# Nanobody recognition of Immunity protein 10

The target, Immunity protein 10 from Actinomycetes: MVTLTIRDIEIDDDSPMLLVGMGEHLDEDGFNIIFTANLQHNEYQENSNWPEGESYCVTNTDGLTSFGGVTEVDLDGSSLRMTFSEKTALVMELPDRELMFQIAPGVTDLNALSRILKSIFTCGRPEYHPRLTGLPLG

The starting binder, a nanobody (VHH): EVQLVESGGGVVQPGRSLRLSCAASGFDLGLYWMHWVRQAPGKGLEWIGNIDPLGYTRYNPSLKSLVTISRDDSTNTLYLQMNSLRAEDTAIYYCARQEGFRKRLKYWGKGTLVTVSS

Co-folded model of the target and the binder:
Amino acid sequence: MVTLTIRDIEIDDDSPMLLVGMGEHLDEDGFNIIFTANLQHNEYQENSNWPEGESYCVTNTDGLTSFGGVTEVDLDGSSLRMTFSEKTALVMELPDRELMFQIAPGVTDLNALSRILKSIFTCGRPEYHPRLTGLPLG
Amino acid sequence: EVQLVESGGGVVQPGRSLRLSCAASGFDLGLYWMHWVRQAPGKGLEWIGNIDPLGYTRYNPSLKSLVTISRDDSTNTLYLQMNSLRAEDTAIYYCARQEGFRKRLKYWGKGTLVTVSS
Repeated sequence: MVTLTIRDIEIDDDSPMLLVGMGEHLDEDGFNIIFTANLQHNEYQENSNWPEGESYCVTNTDGLTSFGGVTEVDLDGSSLRMTFSEKTALVMELPDRELMFQIAPGVTDLNALSRILKSIFTCGRPEYHPRLTGLPLG
Repeated sequence: EVQLVESGGGVVQPGRSLRLSCAASGFDLGLYWMHWVRQAPGKGLEWIGNIDPLGYTRYNPSLKSLVTISRDDSTNTLYLQMNSLRAEDTAIYYCARQEGFRKRLKYWGKGTLVTVSS
């Protein structure tokens, strides 16, 4: 498991588009990751032969996107733990399959974050939904 | 090697339409956030819009009714359709690939010049 301190979070709820971006630094350097979903097209998409294309997507530090691939998400206080499939971690060049995001104090509204992450990760086909624990808070 | 090559620029009369192309090589264009940005003579960079891997587009509010961004994954090509061109649309037009969040653009093409002139 690799632990990353998250000092910048962007939440963009422009329905039906949802976006959460997280980064280690307020500038361009360091680890960052983006989660995106379209709630309008959370079912089979005729123009895609990718089963994963019927889900949320994950974008790595270099801007490469993979569809689906999160297997577990656990939010406990300001500690956000995620587990990725072996394929996704390899393709996305993640530092480990299991990432612990330690969200620095005051970076975001954790209740808002937990709600939008649940909406993102329950988008699309159920077989691509991660197991969720602690989402939403409360 | 990541490369972006814009084309389709030139001299065009006011009121006409123009479609610009951006040919991408070295990566799958549909897996990245791709952007169009322009720079008019003597001015700073102006963001036009983007298309994300889910196929959704967002636009600069001041341009939203005048432009359309699309892509063709089979030819690995990004497009910018511009309508009702005005002299103020004269600029160098760039396509760019995003890295990071908050629209951080790292890889740029060399640009294609559009001149709107009688």

The site consisted of target strands bearing Met17, Ile34 and Thr36, along with the acidic Asp8, Glu10 and Asp12, and of loops carrying Glu28 and Asp62. The nanobody met it with all three complementarity-determining regions (CDRs). Residues are numbered sequentially along each chain, not by an antibody scheme, and every edit was made in the binder. All structures and outcomes were computed predictions of the interface, not measurements.

## CDR2 and the target's strands

The first round tested p.Asp52Thr, at a CDR2 aspartate that only grazed target Met17 and Thr36. The edit was predicted to be neutral and was not kept. Threonine found no lasting partner, suggesting that those marginal contacts mattered little.

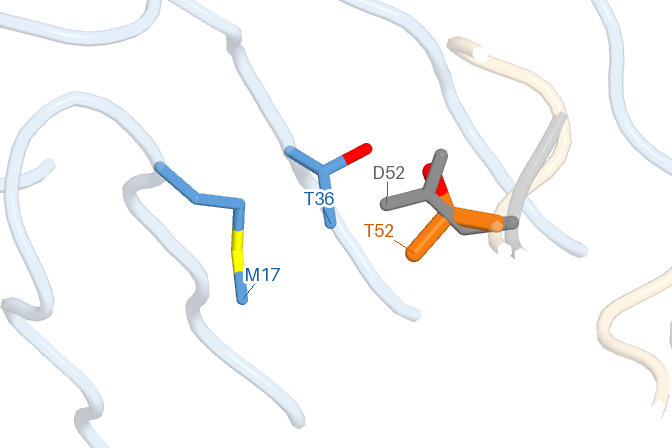
The p.Asp52Thr edit near target Met17 and Thr36, with the old side chain gray, the new one orange and target residues blue. These views use one predicted model apiece and draw its polar contacts as dashes; only those that persist from model to model count as bonds in the text.

## CDR3, CDR1 and the Asp62 loop

In CDR3, p.Gly100Leu replaced a glycine that shared a backbone hydrogen bond with target Thr61. The variant ranked worse than the start. Leucine reached target Leu19 and Ile34, but the binder shifted and, despite new contacts elsewhere, its Leu31 lost hydrogen bonds to target Thr65. The original pose probably lacked room for this side chain.

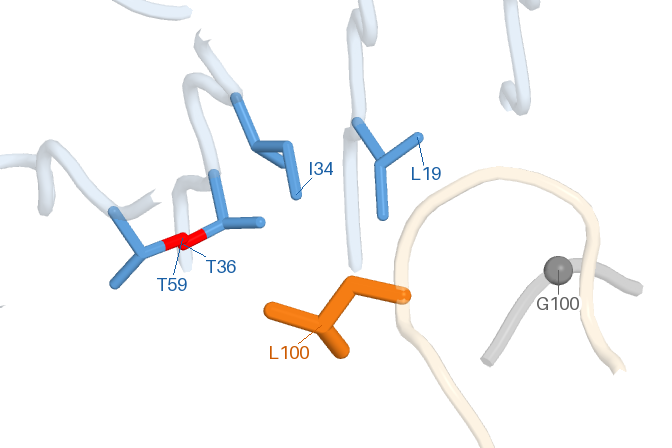
The p.Gly100Leu edit near target Leu19 and Ile34, with the old binder superposed on the new pose.

Next, p.Arg102Leu changed an arginine that formed a salt bridge with target Asp8, hydrogen-bonded to the Ile9 backbone and lay against Glu10. It scored below the start. Leucine made no persistent contact, as might be expected of a hydrocarbon facing acidic residues.

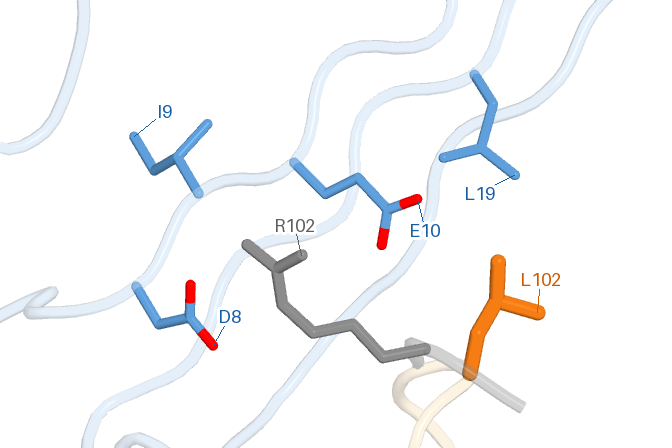
The p.Arg102Leu edit beside target Asp8, Ile9 and Glu10.

With p.Glu99Tyr, the residue exchanged was a glutamate resting against the like-charged target Asp62. The variant ranked better and became the best design so far. Tyrosine contacted target Asp29, Thr61 and Asp62, while binder Arg97 gained a salt bridge to Asp62 and binder Arg104 a hydrogen bond to target Asn32. Relief of repulsion and broader packing probably both contributed.

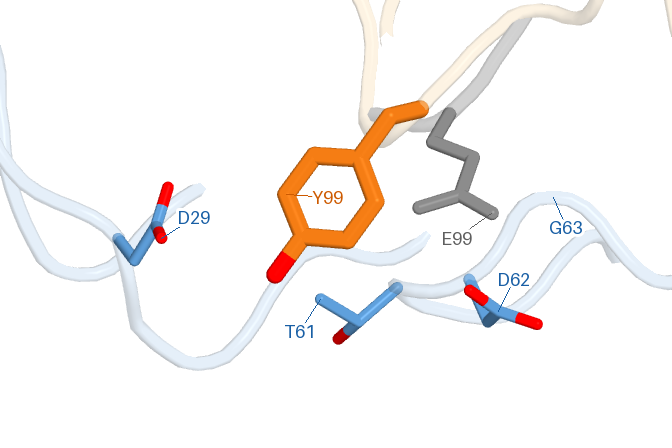
The p.Glu99Tyr edit with target Asp29, Thr61 and Asp62.

In CDR1, p.Tyr32Ser removed a ring that covered target Gly63 and Leu64. The calculation disfavored it. Serine merely brushed Gly63, binder Leu31 lost its contact with Leu64, and binder Arg97 traded its salt bridge for a hydrogen bond to the target Asp62 backbone. The ring apparently steadied neighboring contacts as well as making its own.

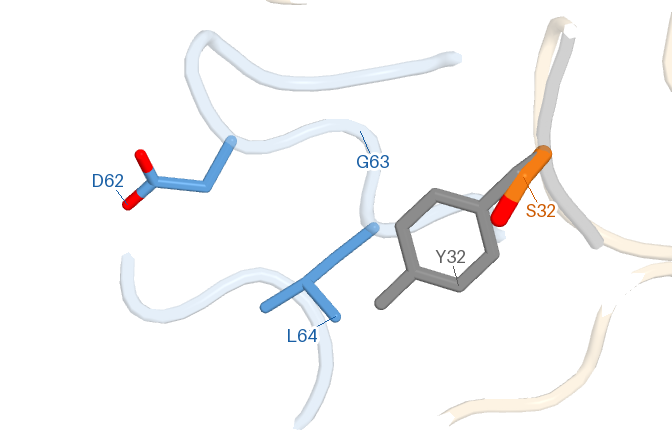
The p.Tyr32Ser edit beside target Asp62, Gly63 and Leu64.

Back in CDR3, p.Phe101Ile altered a residue spread across target Asp8, Glu10, Gly21, Met22, Gly23, Asn32 and Ile34. It scored above the best design so far and was carried forward with Tyr99. Isoleucine gave up Glu10 and Gly23, but its backbone hydrogen-bonded to Asn32, and binder Arg104 engaged target Asp27. A more compact hydrophobe may have let the loop settle closer.

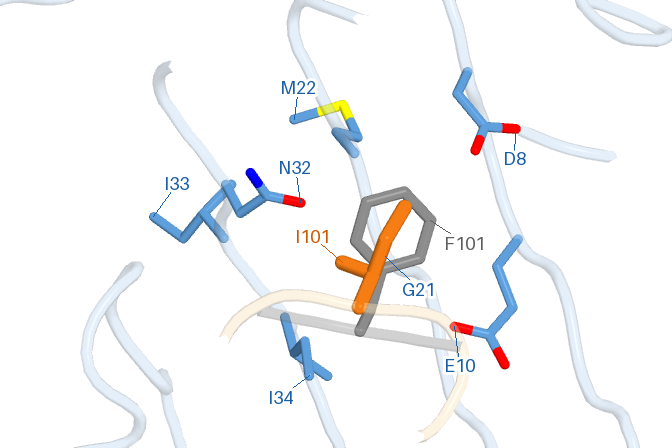
The p.Phe101Ile edit among target Gly21, Met22, Asn32 and Ile34.

## The strand face and its margins

The edit p.Asp52Phe revisited the aspartate lying lightly against target Met17 and Thr36. It was predicted to be deleterious and was dropped. Phenylalanine packed against target Thr36 and Cys57, so the contacts alone did not explain the result. Since threonine had been tolerated, bulk was a possible cause.

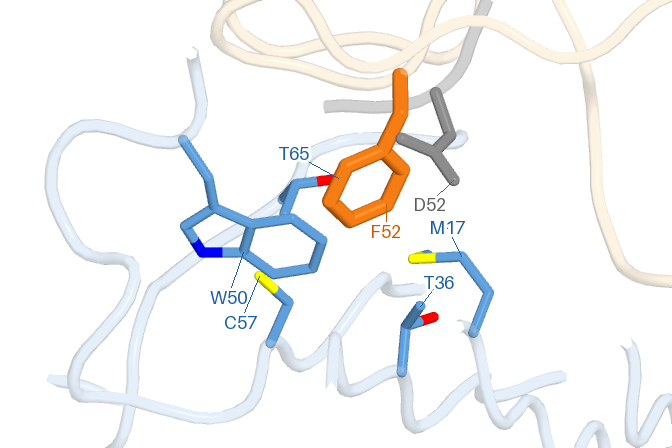
The p.Asp52Phe edit near target Met17, Thr36 and Cys57.

Then p.Tyr99Ser shortened the side chain resting on target Thr61 and Asp62. This variant ranked far worse. Serine only skimmed that loop, and binder Ile101 and Arg102 lost their hydrogen bonds to target Asn32 and Ile9, respectively. A large residue here seemed to brace the rest of CDR3.

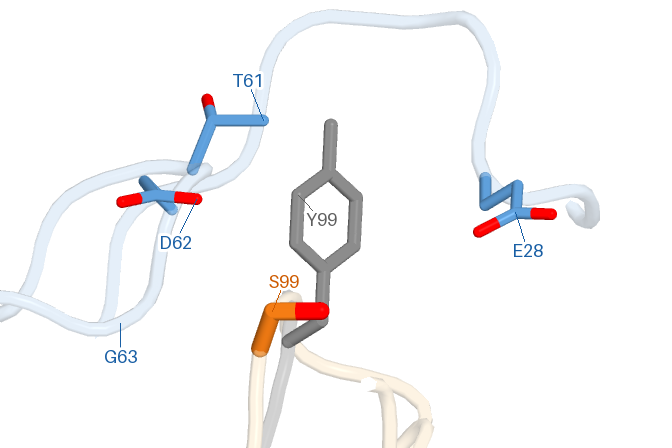
The p.Tyr99Ser edit with target Thr61, Asp62 and Gly63.

In CDR1, p.Asp28Asn neutralized an aspartate that had no stable contact with the target. It scored far below the best design so far. Asparagine made none either, yet binder Arg102 lost contacts with target Asp8 and Glu10. Nothing at the edited position explained this indirect effect.

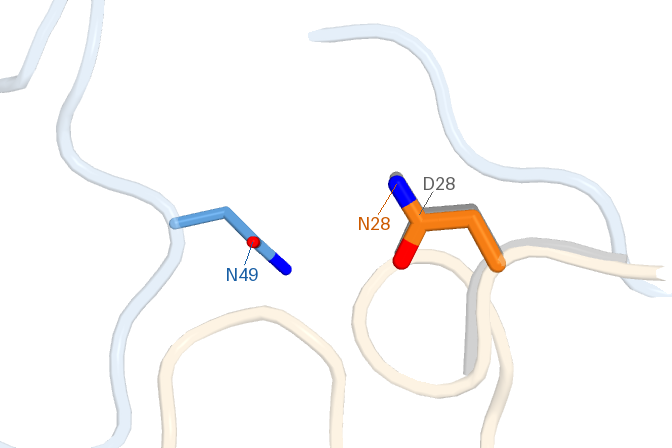
The p.Asp28Asn edit shown with target Asn49.

The following round, p.Trp33Phe, exchanged a CDR1 indole that by then touched target Leu19 and Thr36 and hydrogen-bonded to Thr59. The edit was favored by the calculation and joined Tyr99 and Ile101 in the best design so far. Phenylalanine lay against target Leu19, Ile34 and Thr59. The smaller ring probably fitted this largely nonpolar patch well enough to outweigh the lost hydrogen bond.

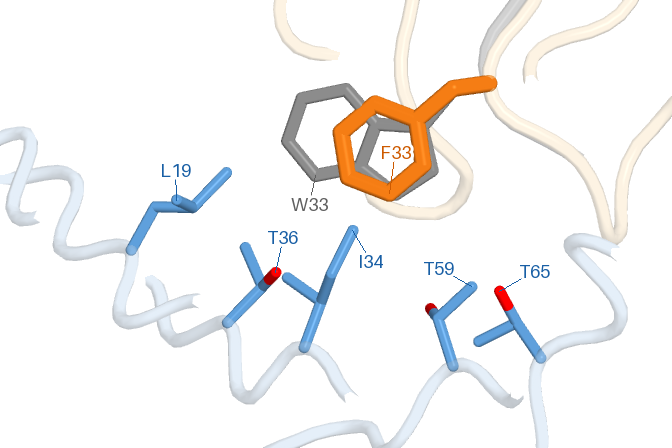
The p.Trp33Phe edit among target Leu19, Ile34, Thr36 and Thr59.

In CDR2, p.Tyr56His replaced a tyrosine that hydrogen-bonded to target Asp14 and leaned on both Asp14 and Met17. It ranked about the same and was not adopted. Histidine preserved the hydrogen bond and the Met17 contact, although binder backbone bonds to target Ser48 and Asn49 disappeared. Either polar ring appeared adequate.

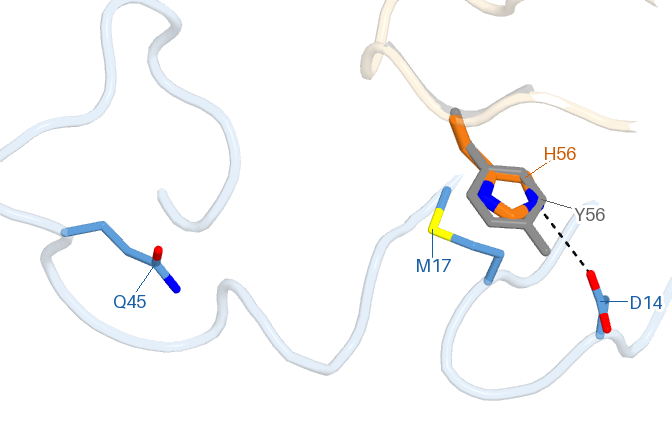
The p.Tyr56His edit beside target Asp14 and Met17.

## The acidic patches and the Thr65 strand

The edit p.Arg104Tyr changed a CDR3 arginine that paired with target Asp8, hydrogen-bonded to the Leu26 backbone and touched Asp27. It was strongly disfavored. Tyrosine retained only the Leu26 bond, which suggested that positive charge mattered on this acidic surface.

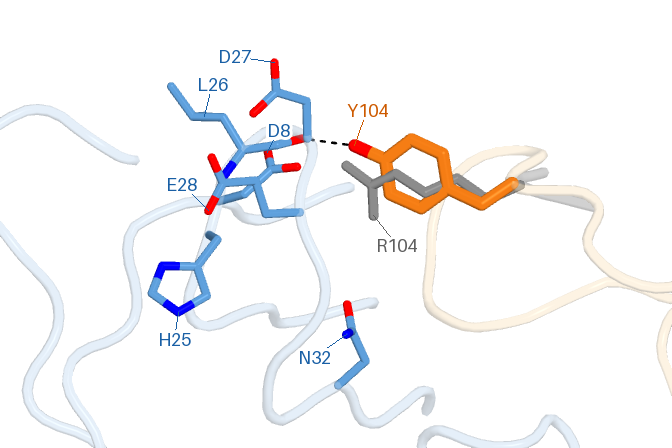
The p.Arg104Tyr edit near target Asp8, Leu26 and Asp27.

With p.Tyr99Arg, a cation took the place of the ring lying on target Thr61 and Asp62. The change was predicted to be neutral, so tyrosine stayed. Arginine kept both contacts and added salt bridges to target Asp29 and Asp62, while binder backbone bonds to target Ser48 and Asn49 were lost. Taken with glutamate and serine, this implied a need for size without negative charge.

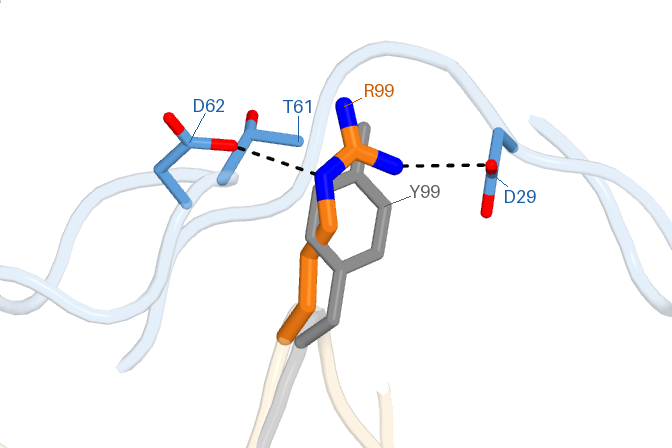
The p.Tyr99Arg edit with target Asp29, Thr61 and Asp62.

In CDR2, p.Pro53Gln replaced a proline that sat against target Thr65 and shared a backbone hydrogen bond with Asn49. It scored far below the best design so far. Glutamine hydrogen-bonded to target Thr59 and Thr65 but lacked the Asn49 bond. Proline's rigidity may have shaped the loop in a way that new polar contacts could not replace.

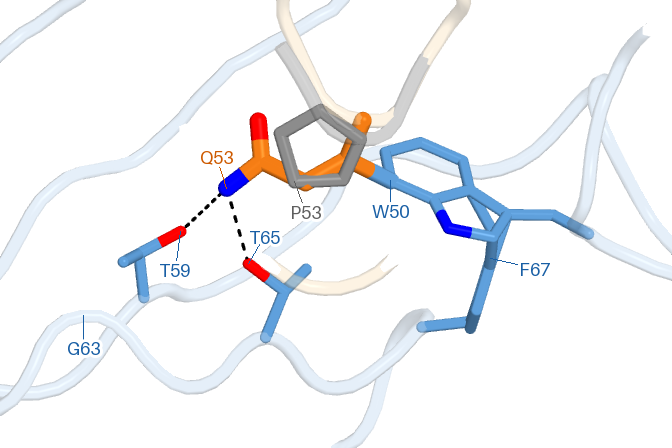
The p.Pro53Gln edit near target Thr59 and Thr65.

Next, p.Arg102Tyr exchanged the arginine that paired with target Asp8 and hydrogen-bonded to Ile9 and Glu10. The variant ranked far worse. Tyrosine still engaged all these residues, but offered Asp8 a neutral hydrogen bond instead of a salt bridge. As with leucine, the missing charge was the likely cost.

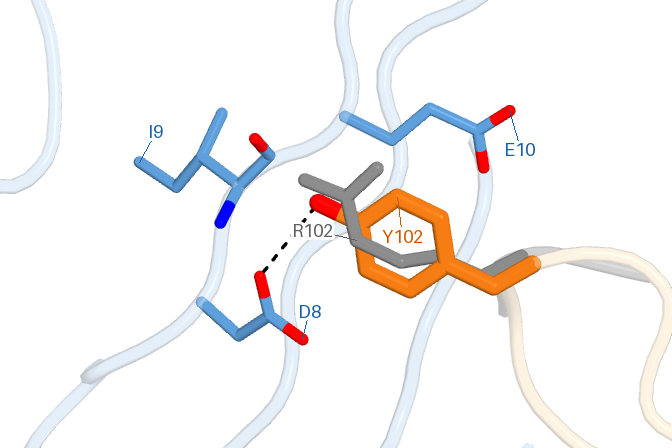
The p.Arg102Tyr edit beside target Asp8, Ile9 and Glu10.

The edit p.Arg104Asn put a short amide where arginine had spanned target Asp8, Leu26 and Asp27. It was predicted to be deleterious. Asparagine touched only target Glu28, presumably lacking both the reach and the charge to engage Asp8.

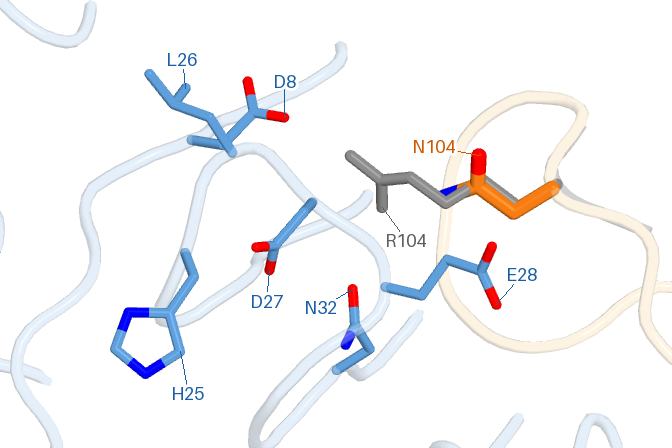
The p.Arg104Asn edit near target Asp8, Leu26, Asp27 and Glu28.

At the base of CDR3, p.Arg97Glu reversed the charge of a residue salt-bridged to target Asp62. The calculation disfavored it. Glutamate scarcely met Asp62, consistent with repulsion between carboxylates, and binder Leu54 lost contacts with target Ser48 and Trp50.

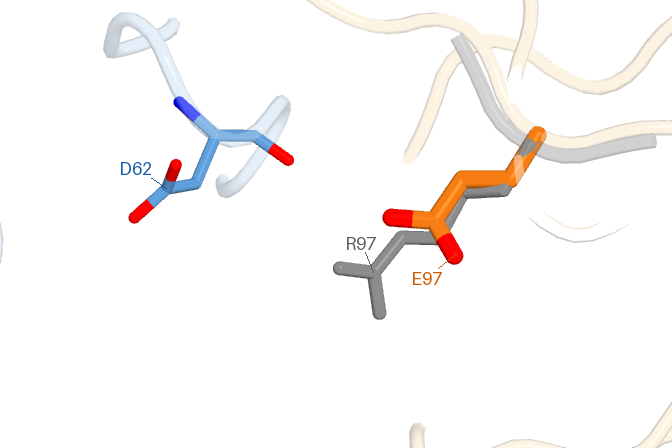
The p.Arg97Glu edit shown with target Asp62.

The edit p.Ile101Trp enlarged the residue nestled among target Asp8, Gly21, Met22, Asn32 and Ile34. It ranked far worse. Tryptophan also reached target Glu10, Gly23 and Glu28, but the backbone bond to Asn32 vanished, as did binder Arg102's bond to Glu10 and binder Arg104's salt bridge to Asp8. The indole probably crowded out these polar interactions, in keeping with the preference for isoleucine over phenylalanine.

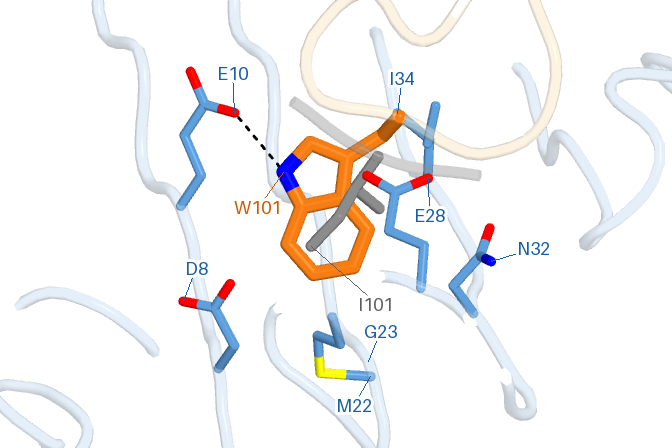
The p.Ile101Trp edit among target Asp8, Glu10, Glu28 and Asn32.

## The whole interface

The best design overall, p.Trp33Phe/p.Glu99Tyr/p.Phe101Ile, ranked far better than the start, and its interface was predicted with confidence.

Its sequence: EVQLVESGGGVVQPGRSLRLSCAASGFDLGLYFMHWVRQAPGKGLEWIGNIDPLGYTRYNPSLKSLVTISRDDSTNTLYLQMNSLRAEDTAIYYCARQYGIRKRLKYWGKGTLVTVSS

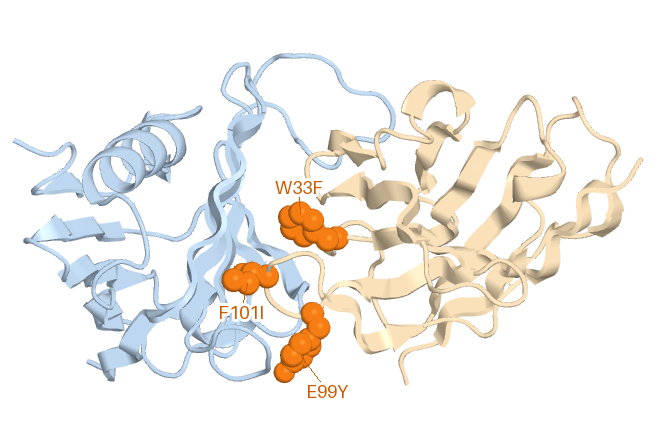
The final complex, with the target pale blue, the binder pale orange and side chains differing from the start as orange spheres.

The predictions favored a binder that answered the target's acids with arginine, at positions 102 and 104 for Asp8 and at 97 for Asp62. They preferred moderately sized hydrophobes over the strands, with binder Phe33 and Ile101 both meeting target Ile34. Along the target's Thr61 to Leu64 segment, they favored tyrosine at binder position 32 and a large, non-acidic residue, tyrosine or arginine, at 99.

Binder Gly100 and Pro53 were best retained, probably for loop shape, as was Asp28, for unclear reasons. Position 52 tolerated threonine, and 56 histidine. The calculations argued against removing the arginines' charge, placing acids beside target Asp62, trimming positions 32 or 99 to serine, and adding bulk at 52, 100 or 101, even where the larger residue touched more of the target.